Nanobody designs against a Haloplanus Amphi-Trp protein

The Amphi-Trp domain-containing protein from Haloplanus poses a problem of mixed chemistry. It is rich in acidic residues, yet this site also offers nonpolar side chains and open backbone groups where a helix lies beside strands. A binder has to cover the nonpolar surface while leaving each charge and hydrogen-bonding group either a partner or access to water.

Target sequence: MPESPTPDDDRTTISDEDFAEEYHVSAAEAGKFLTAVGERLQAGDDVTLSGDDWELDFAYREPVELEVEHVGGADPELEIELELSAAGDSDSTPNIG

Starting nanobody: QVQLQESGGGLVQPGGSLRLSCAASGFTFSKYIMSWVRQAPGEGREWVSGISKKSFVIDYADSVKGRFTIARDNVKNTLYLLMDSLKSDDTAVYYCAKQDAIPINFNSLNSQSWGQGTQVTVSS

Here is the predicted structure of the unmutated complex.
């Protein structure tokens, strides 16, 4: 039987490695998460996310990609996808010369 | 350095009200999800309520829903918890908590910074 996750004070910080997690949550729980992310996006802030044993801080550049896809048929699906691309290195204020 | 200073606790009769405050300094208060967490004697920590940076997400533990109200003032860097209809089961130390990251579950107890707490005692 699955057990509740054990708290871990030393969570893994994700930086340059590939990472994927999948969660099965209620629509209301997903809504809370997406709203908090939306508040960061509206402010132009980096996005810092965490799960039980991981943390990811991501600085992104404009524009972001937002996709809405509907697949019809016998088993219809709606996908909403947000893709953030890394900001890259910060540039200094441009100089003359 | 993150500093969270809770106040407003005290002794109150059942059915009474208290207003807790948490003065925040040492970080940009308006960027973070903030929460209240409580711990009764001999018990584990219990998430009480949380509020997103612009207050668009506000949520409460079932045990306090309808009786407690969380609010924040991003100008004064202060988090509030208005507690009405207090019960003996609400007796605990109440902590203000800064969420360093947006958690997958909004009621996460995984917070990076905690205050020293303020005692709330509800007794007949």
């Amino acid at each position: 039987m699955p057990e509740s996750p054990t708290p871990d004070d030393d969570r893994t910080t994700i930086s340059d490695e590939d990472f994927a997690e999948e969660y099965h949550v209620s629509a209301a729980e997903a809504g809370k998460f997406l709203t908090a992310v939306g508040e960061r996006l509206q402010a132009g802030d980096d996005v810092t996310l965490s799960g039980d044993d991981w943390e990811l801080d991501f600085a992104y550049r404009e524009p972001v990609e937002l996709e809405v896809e509907h697949v019809g048929g016998a088993d219809p699906e709606l996908e909403i996808e947000l893709e953030l691309s890394a900001a890259g290195d910060s540039d200094s204020t441009p100089n003359i010369g | 350095q993150v500093q969270l200073q809770e106040s407003g606790g005290g002794l109150v009769q059942p059915g009474g009200s208290l207003r807790l405050s948490c003065a925040a300094s040492g970080f940009t208060f308006s960027k973070y999800i903030m929460s209240w967490v409580r711990q009764a004697p001999g018990e584990g920590r219990e998430w009480v309520s949380g509020i997103s940076k612009k207050s668009f997400v506000i949520d409460y533990a079932d045990s306090v829903k309808g009786r407690f109200t969380i609010a924040r003032d991003n100008v004064k860097n202060t988090l509030y918890l208005l507690m009405d209809s207090l019960k003996s089961d609400d007796t605990a130390v109440y902590y203000c908590a800064k969420q360093d990251a947006i958690p997958i579950n909004f009621n996460s107890l995984n917070s990076q910074s905690w205050g020293q707490g303020t005692q709330v005692t509800v007794s007949s």

Residues are numbered sequentially along each chain, not by an antibody scheme. Every structure and every effect on binding described here comes from computation, not experiment.

In the starting model, the nanobody's CDR2 loop lies against the target helix, CDR1 touches its end, and CDR3 reaches both helix and strands. Each design is made from the best so far, called the incumbent, and is compared with it.

What do A101S and I104V do together? In CDR3, Ala101 rests on target Thr48, Leu49 and Glu55. Nanobody Ile104 sits against target Tyr23, Phe33 and Trp54 and pairs its backbone with that of Ser50.

Prediction: The design ranks lower, and the start remains the incumbent. No reliable bound structure emerges. Valine may cover the aromatic patch less fully, but its effect cannot be separated from the serine's.

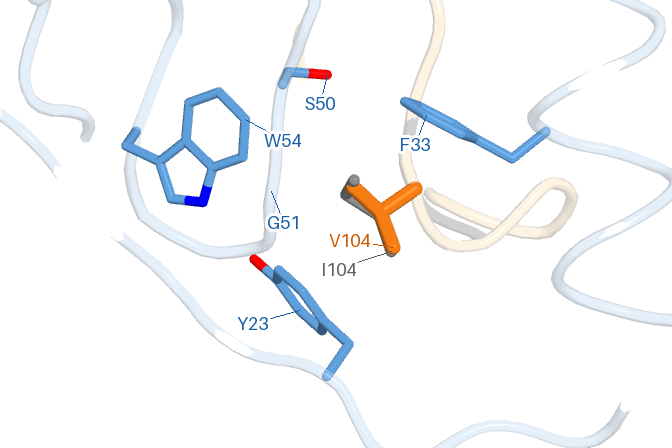
I104V is shown with the old side chain in gray, the new one in orange, and target Tyr23, Phe33, Ser50, Gly51 and Trp54 in blue. In every panel, a dashed line is a polar contact in that particular model; the text counts only contacts that most of the models share.

What about I58K with Q112L? Neither Ile58 in CDR2 nor Gln112 in CDR3 keeps a steady contact with the target.

Prediction: Predicted affinity falls, and both mutations are dropped. The variant's placement is uncertain, and the contacts do not explain the loss.

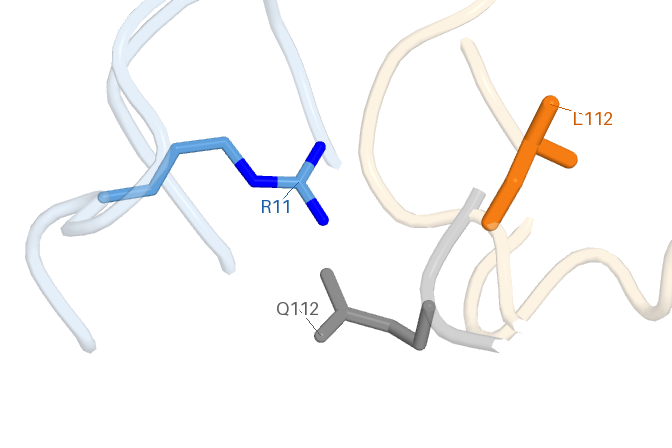
Q112L is laid onto the earlier design's pose, with target Arg11.

How does F56L fare? Phe56 in CDR2 leans on Glu39 of the target helix and hydrogen-bonds to it through the backbone.

Prediction: Predicted affinity rises, making this design the incumbent. Leu56 keeps both interactions with target Glu39 and also meets Thr35. The smaller, branched side chain probably fits this stretch of helix better than a flat ring does.

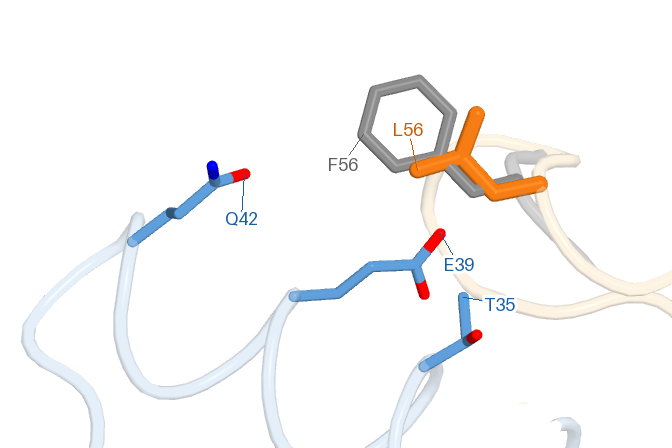
F56L is shown with target Thr35, Glu39 and Gln42.

What follows from V57Y and I102E? Val57 in CDR2 lies against target Lys32 and Thr35. Ile102 in CDR3 contacts target Phe33, Ala36 and Val37, while its backbone hydrogen-bonds to the backbone of Thr48 and Ser50.

Prediction: The design is predicted to bind far worse and is set aside, with no trustworthy model of the complex. A carboxylate among nonpolar groups would pay heavily for shedding water, and tyrosine may crowd the helix. Either or both could be responsible.

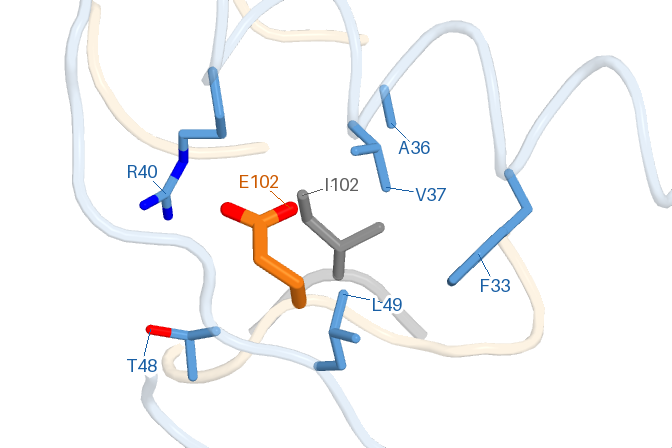
I102E is laid onto the earlier design's pose, with target Phe33, Ala36, Val37, Arg40, Thr48 and Leu49.

What is the effect of N105D? Asn105 in CDR3 only grazes target Val25 and Glu29.

Prediction: The mutation is computed to be unfavorable and is not kept. Its contacts cannot be read with confidence. Aspartate is nearly the same shape as asparagine, so repulsion from target Glu29 is a plausible cause.

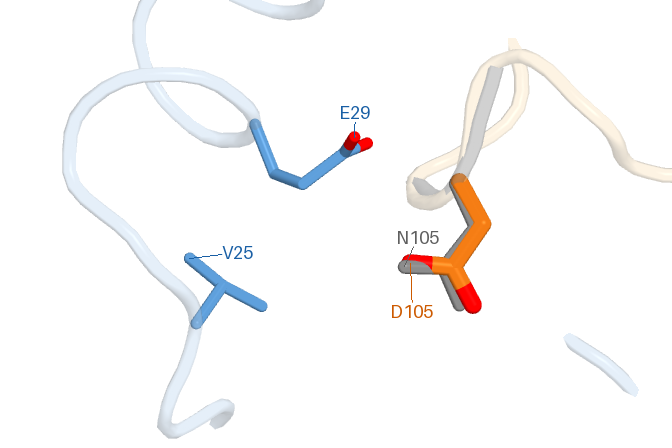
N105D is shown with target Val25 and Glu29.

And P103S? Pro103 in CDR3 makes only light contact with target Phe33 and Ser50.

Prediction: Predicted affinity is far lower, so proline stays. The bound arrangement is unresolved, and such light contacts hardly explain the loss. Proline restricts the backbone, and it may hold its nanobody neighbors Ile102 and Ile104 in position to pair with the target strand.

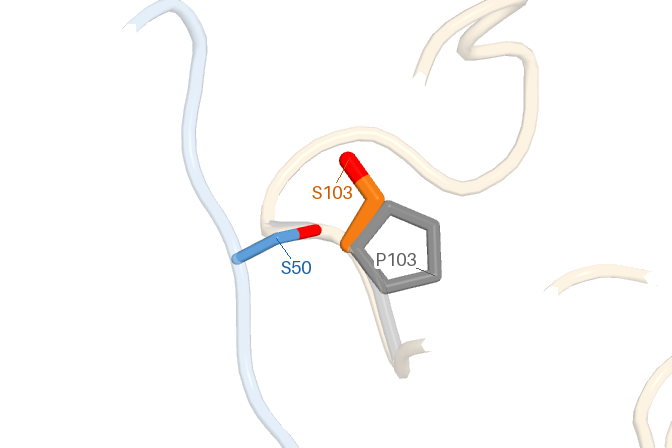
P103S is shown with target Ser50.

How do L56N and D59E perform as a pair? In CDR2, Leu56 touches target Thr35 and Glu39, with a backbone hydrogen bond to the latter. Nanobody Asp59 forms a salt bridge with target Lys32, close to the like charge of Glu29.

Prediction: The pair ranks far lower and is discarded. The nanobody cannot be placed reliably. Asparagine may give up nonpolar contact, and the longer glutamate may misalign the salt bridge or approach target Glu29, but their shares are unknown.

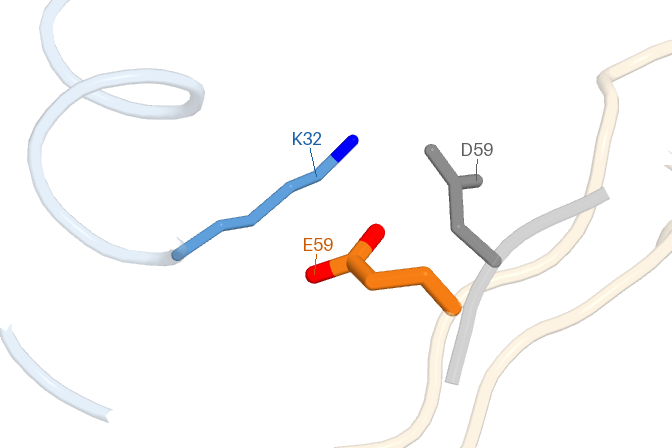
D59E is shown with target Lys32.

What does V57D do on its own? It replaces the CDR2 valine resting on target Lys32 and Thr35.

Prediction: Predicted affinity falls sharply, and valine is retained. There is no dependable structure to inspect. Although aspartate could in principle pair with the lysine, this position seems to need nonpolar contact with the carbon portions of these target residues.

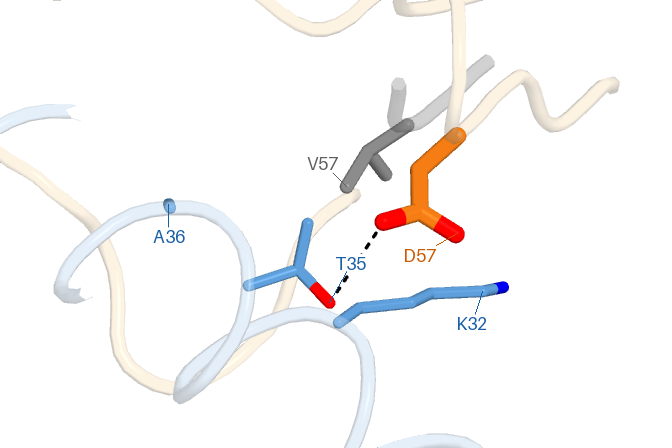
V57D is shown with target Lys32, Thr35 and Ala36.

How does I102L compare? Nanobody Ile102 spans the site, with its side chain on target Phe33, Ala36 and Val37 and its backbone bonded to Thr48 and Ser50.

Prediction: This design ranks far below the incumbent, which stays. Its binding geometry is left in doubt. Leucine matches isoleucine in size and nonpolar character but branches farther from the backbone, which suggests that exact shape matters here.

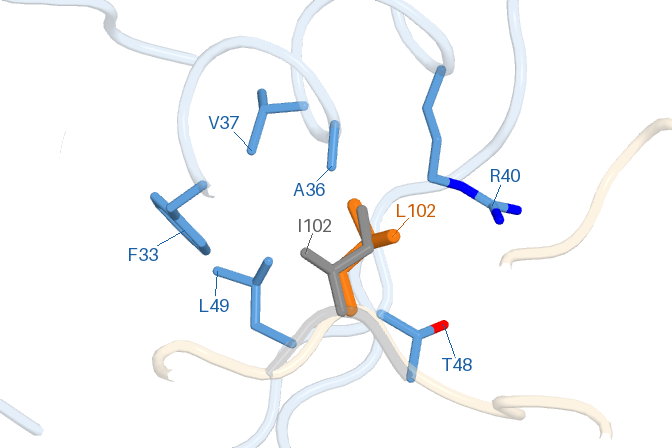
I102L is shown with target Phe33, Ala36, Val37, Arg40, Thr48 and Leu49.

What happens with N110S? In the incumbent, Asn110 in CDR3 lies against target Arg11 and hydrogen-bonds to the backbone of Gly51 and Asp52.

Prediction: Predicted affinity is about the same, and the mutation is not adopted. Ser110 merely brushes target Arg11 and Asp52. The lost hydrogen bonds may be worth little more than the bonds to water that replace them.

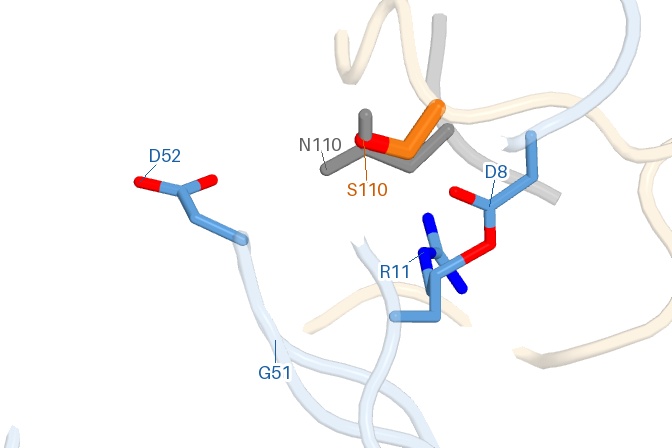
N110S is shown with target Asp8, Arg11, Gly51 and Asp52.

And N110A? It trades the same asparagine, in contact with target Arg11, Gly51 and Asp52, for a side chain that cannot hydrogen-bond.

Prediction: The design ranks about level, leaving the incumbent in place. Ala110 retains only a faint contact with target Arg11, supporting the idea that the asparagine contributes little overall.

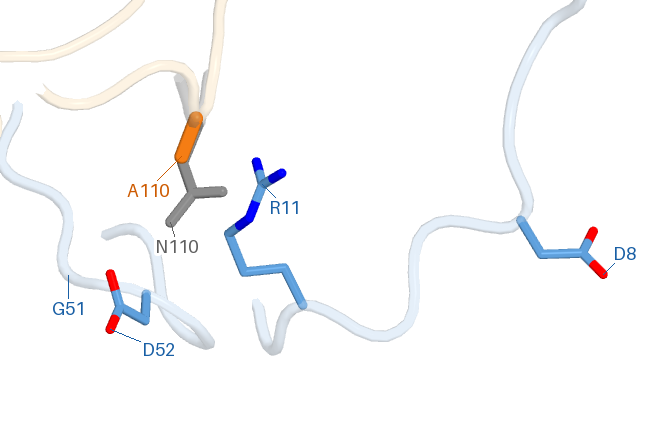
N110A is shown with target Asp8, Arg11, Gly51 and Asp52.

What comes of K53Y? Lys53 in CDR2 forms a salt bridge with target Asp45. It also contacts target Glu39 and makes a backbone hydrogen bond to it.

Prediction: Predicted affinity is far higher, and the design becomes the incumbent. Tyr53 lies across target Ala36, Glu39 and Arg40. Elsewhere, nanobody Lys31 gains a salt bridge to target Asp45 and nanobody Ile102 reaches target Leu49, while nanobody Lys54 no longer rests on target Glu39. The ring probably covers the helix more broadly than lysine does, and the new salt bridge may offset the lost one.

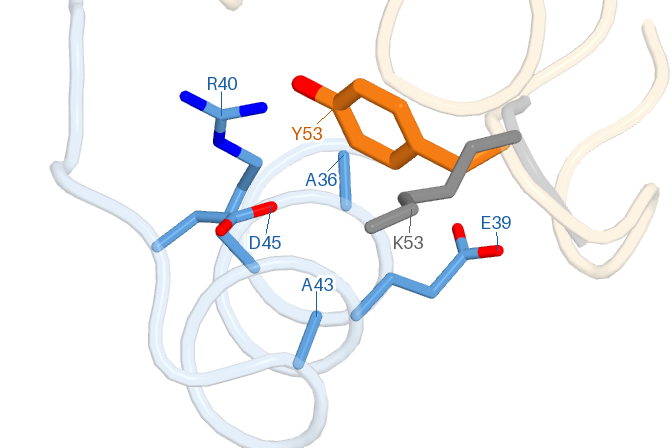
K53Y is shown with target Ala36, Glu39, Arg40, Ala43 and Asp45.

What if L56G is combined with A101S? Leu56 in CDR2 contacts target Thr35 and Glu39, and Ala101 in CDR3 contacts target Thr48, Leu49 and Glu55.

Prediction: Predicted affinity is essentially unchanged, and neither mutation is carried forward. Gly56 makes a backbone hydrogen bond to target Glu39, as does nanobody Tyr53, and nanobody Lys54 settles against that glutamate again. Ser101 stays on target Thr48 and Leu49 and hydrogen-bonds to Ser50. These gains may balance the loss of the leucine side chain.

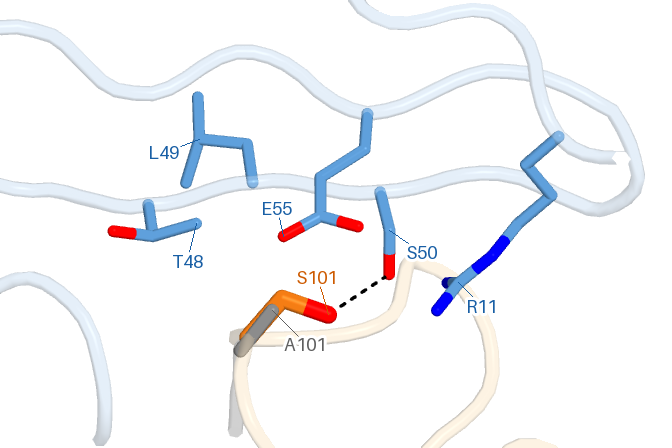
A101S is shown with target Arg11, Thr48, Leu49, Ser50 and Glu55.

How do N110K and S111G fare? In CDR3, Asn110 rests on target Arg11, and Ser111 hydrogen-bonds to target Arg11 and Glu55.

Prediction: The design is predicted to bind better, and both mutations enter the incumbent. Lys110 only skims target Arg11 and Asp52, and Gly111 scarcely reaches Arg11, so direct contacts do not explain the gain. A positive charge may suit the acidic surroundings, or glycine may relax the loop, but neither mutation is tested alone.

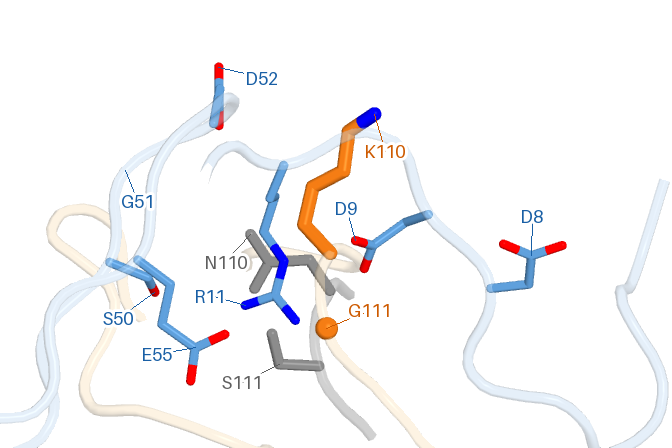
N110K and S111G are shown with target Asp8, Asp9, Arg11, Ser50, Gly51, Asp52 and Glu55.

What does V57N do? Nanobody Val57 still sits on target Lys32 and Thr35, and its replacement is polar but uncharged.

Prediction: The mutation is computed to be strongly unfavorable and is dropped. Asn57 touches the same target residues and adds a hydrogen bond to the backbone of Lys32. That bond probably fails to repay the cost of taking an amide out of water, in line with the result for aspartate.

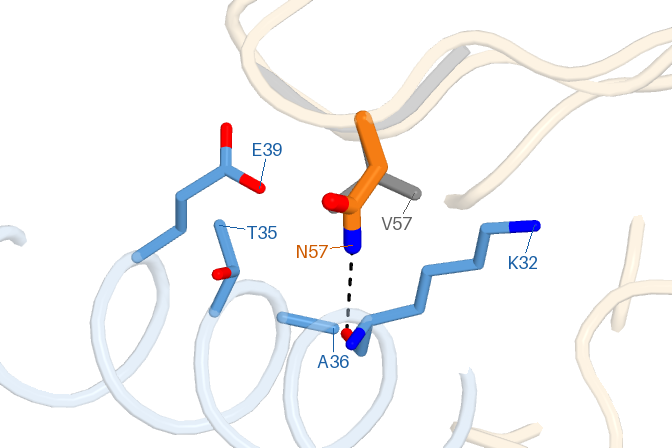
V57N is shown with target Lys32, Thr35, Ala36 and Glu39.

What about K31Q with I102M? In the incumbent, Lys31 in CDR1 makes a backbone hydrogen bond to target Arg40. Nanobody Ile102 contacts target Phe33, Ala36, Val37 and Leu49 and pairs with the backbone of Thr48 and Ser50.

Prediction: Predicted affinity falls steeply, and the incumbent stands. Gln31 keeps the bond to target Arg40 and also touches and hydrogen-bonds to Asp45, while Met102 keeps all of isoleucine's partners. However, nanobody Asp59 and Phe106 lose their packing against target Lys32, and nanobody Ala101 loses target Glu55. Methionine may seat the loop differently, which would fit the result for leucine, but the glutamine could also contribute.

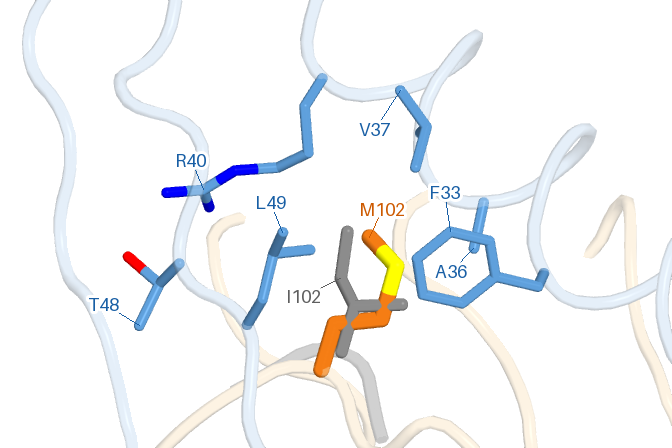
I102M is shown with target Phe33, Ala36, Val37, Arg40, Thr48 and Leu49.

The best design overall carries K53Y, F56L, N110K and S111G. It is predicted to bind far better than the start, and its interface is modelled with confidence.

Final nanobody: QVQLQESGGGLVQPGGSLRLSCAASGFTFSKYIMSWVRQAPGEGREWVSGISYKSLVIDYADSVKGRFTIARDNVKNTLYLLMDSLKSDDTAVYYCAKQDAIPINFNSLKGQSWGQGTQVTVSS

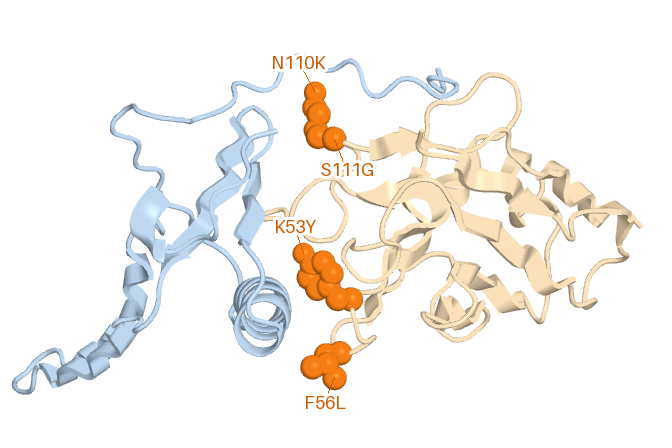
The whole final complex is shown with the target in pale blue, the nanobody in pale orange, and the side chains that differ from the start as orange spheres.

What does this target want from a binder? The predictions favor a CDR3 that pairs its backbone with target Thr48 and Ser50 while covering the adjacent nonpolar surface. Nanobody Ile102 and Pro103 have the clearest support, the first apparently for its branched shape and the second for its rigidity. Ile104, which covers the target's aromatic residues, also looks worth keeping, though it is changed only in a pair. Nanobody position 110 is tolerant, and lysine there is favored together with Gly111.

In CDR2, the predictions favor side chains that cover the target helix: tyrosine at 53, leucine over phenylalanine at 56, and a small, nonpolar valine at 57. Around them, the final model has nanobody Ser52 and Lys54 hydrogen-bonded to target Glu39, and nanobody Asp59 paired with target Lys32. On the binder, the predictions argue against polar residues at 57, a negative charge at 105, loss of the proline at 103, and even close substitutes for the isoleucine at 102.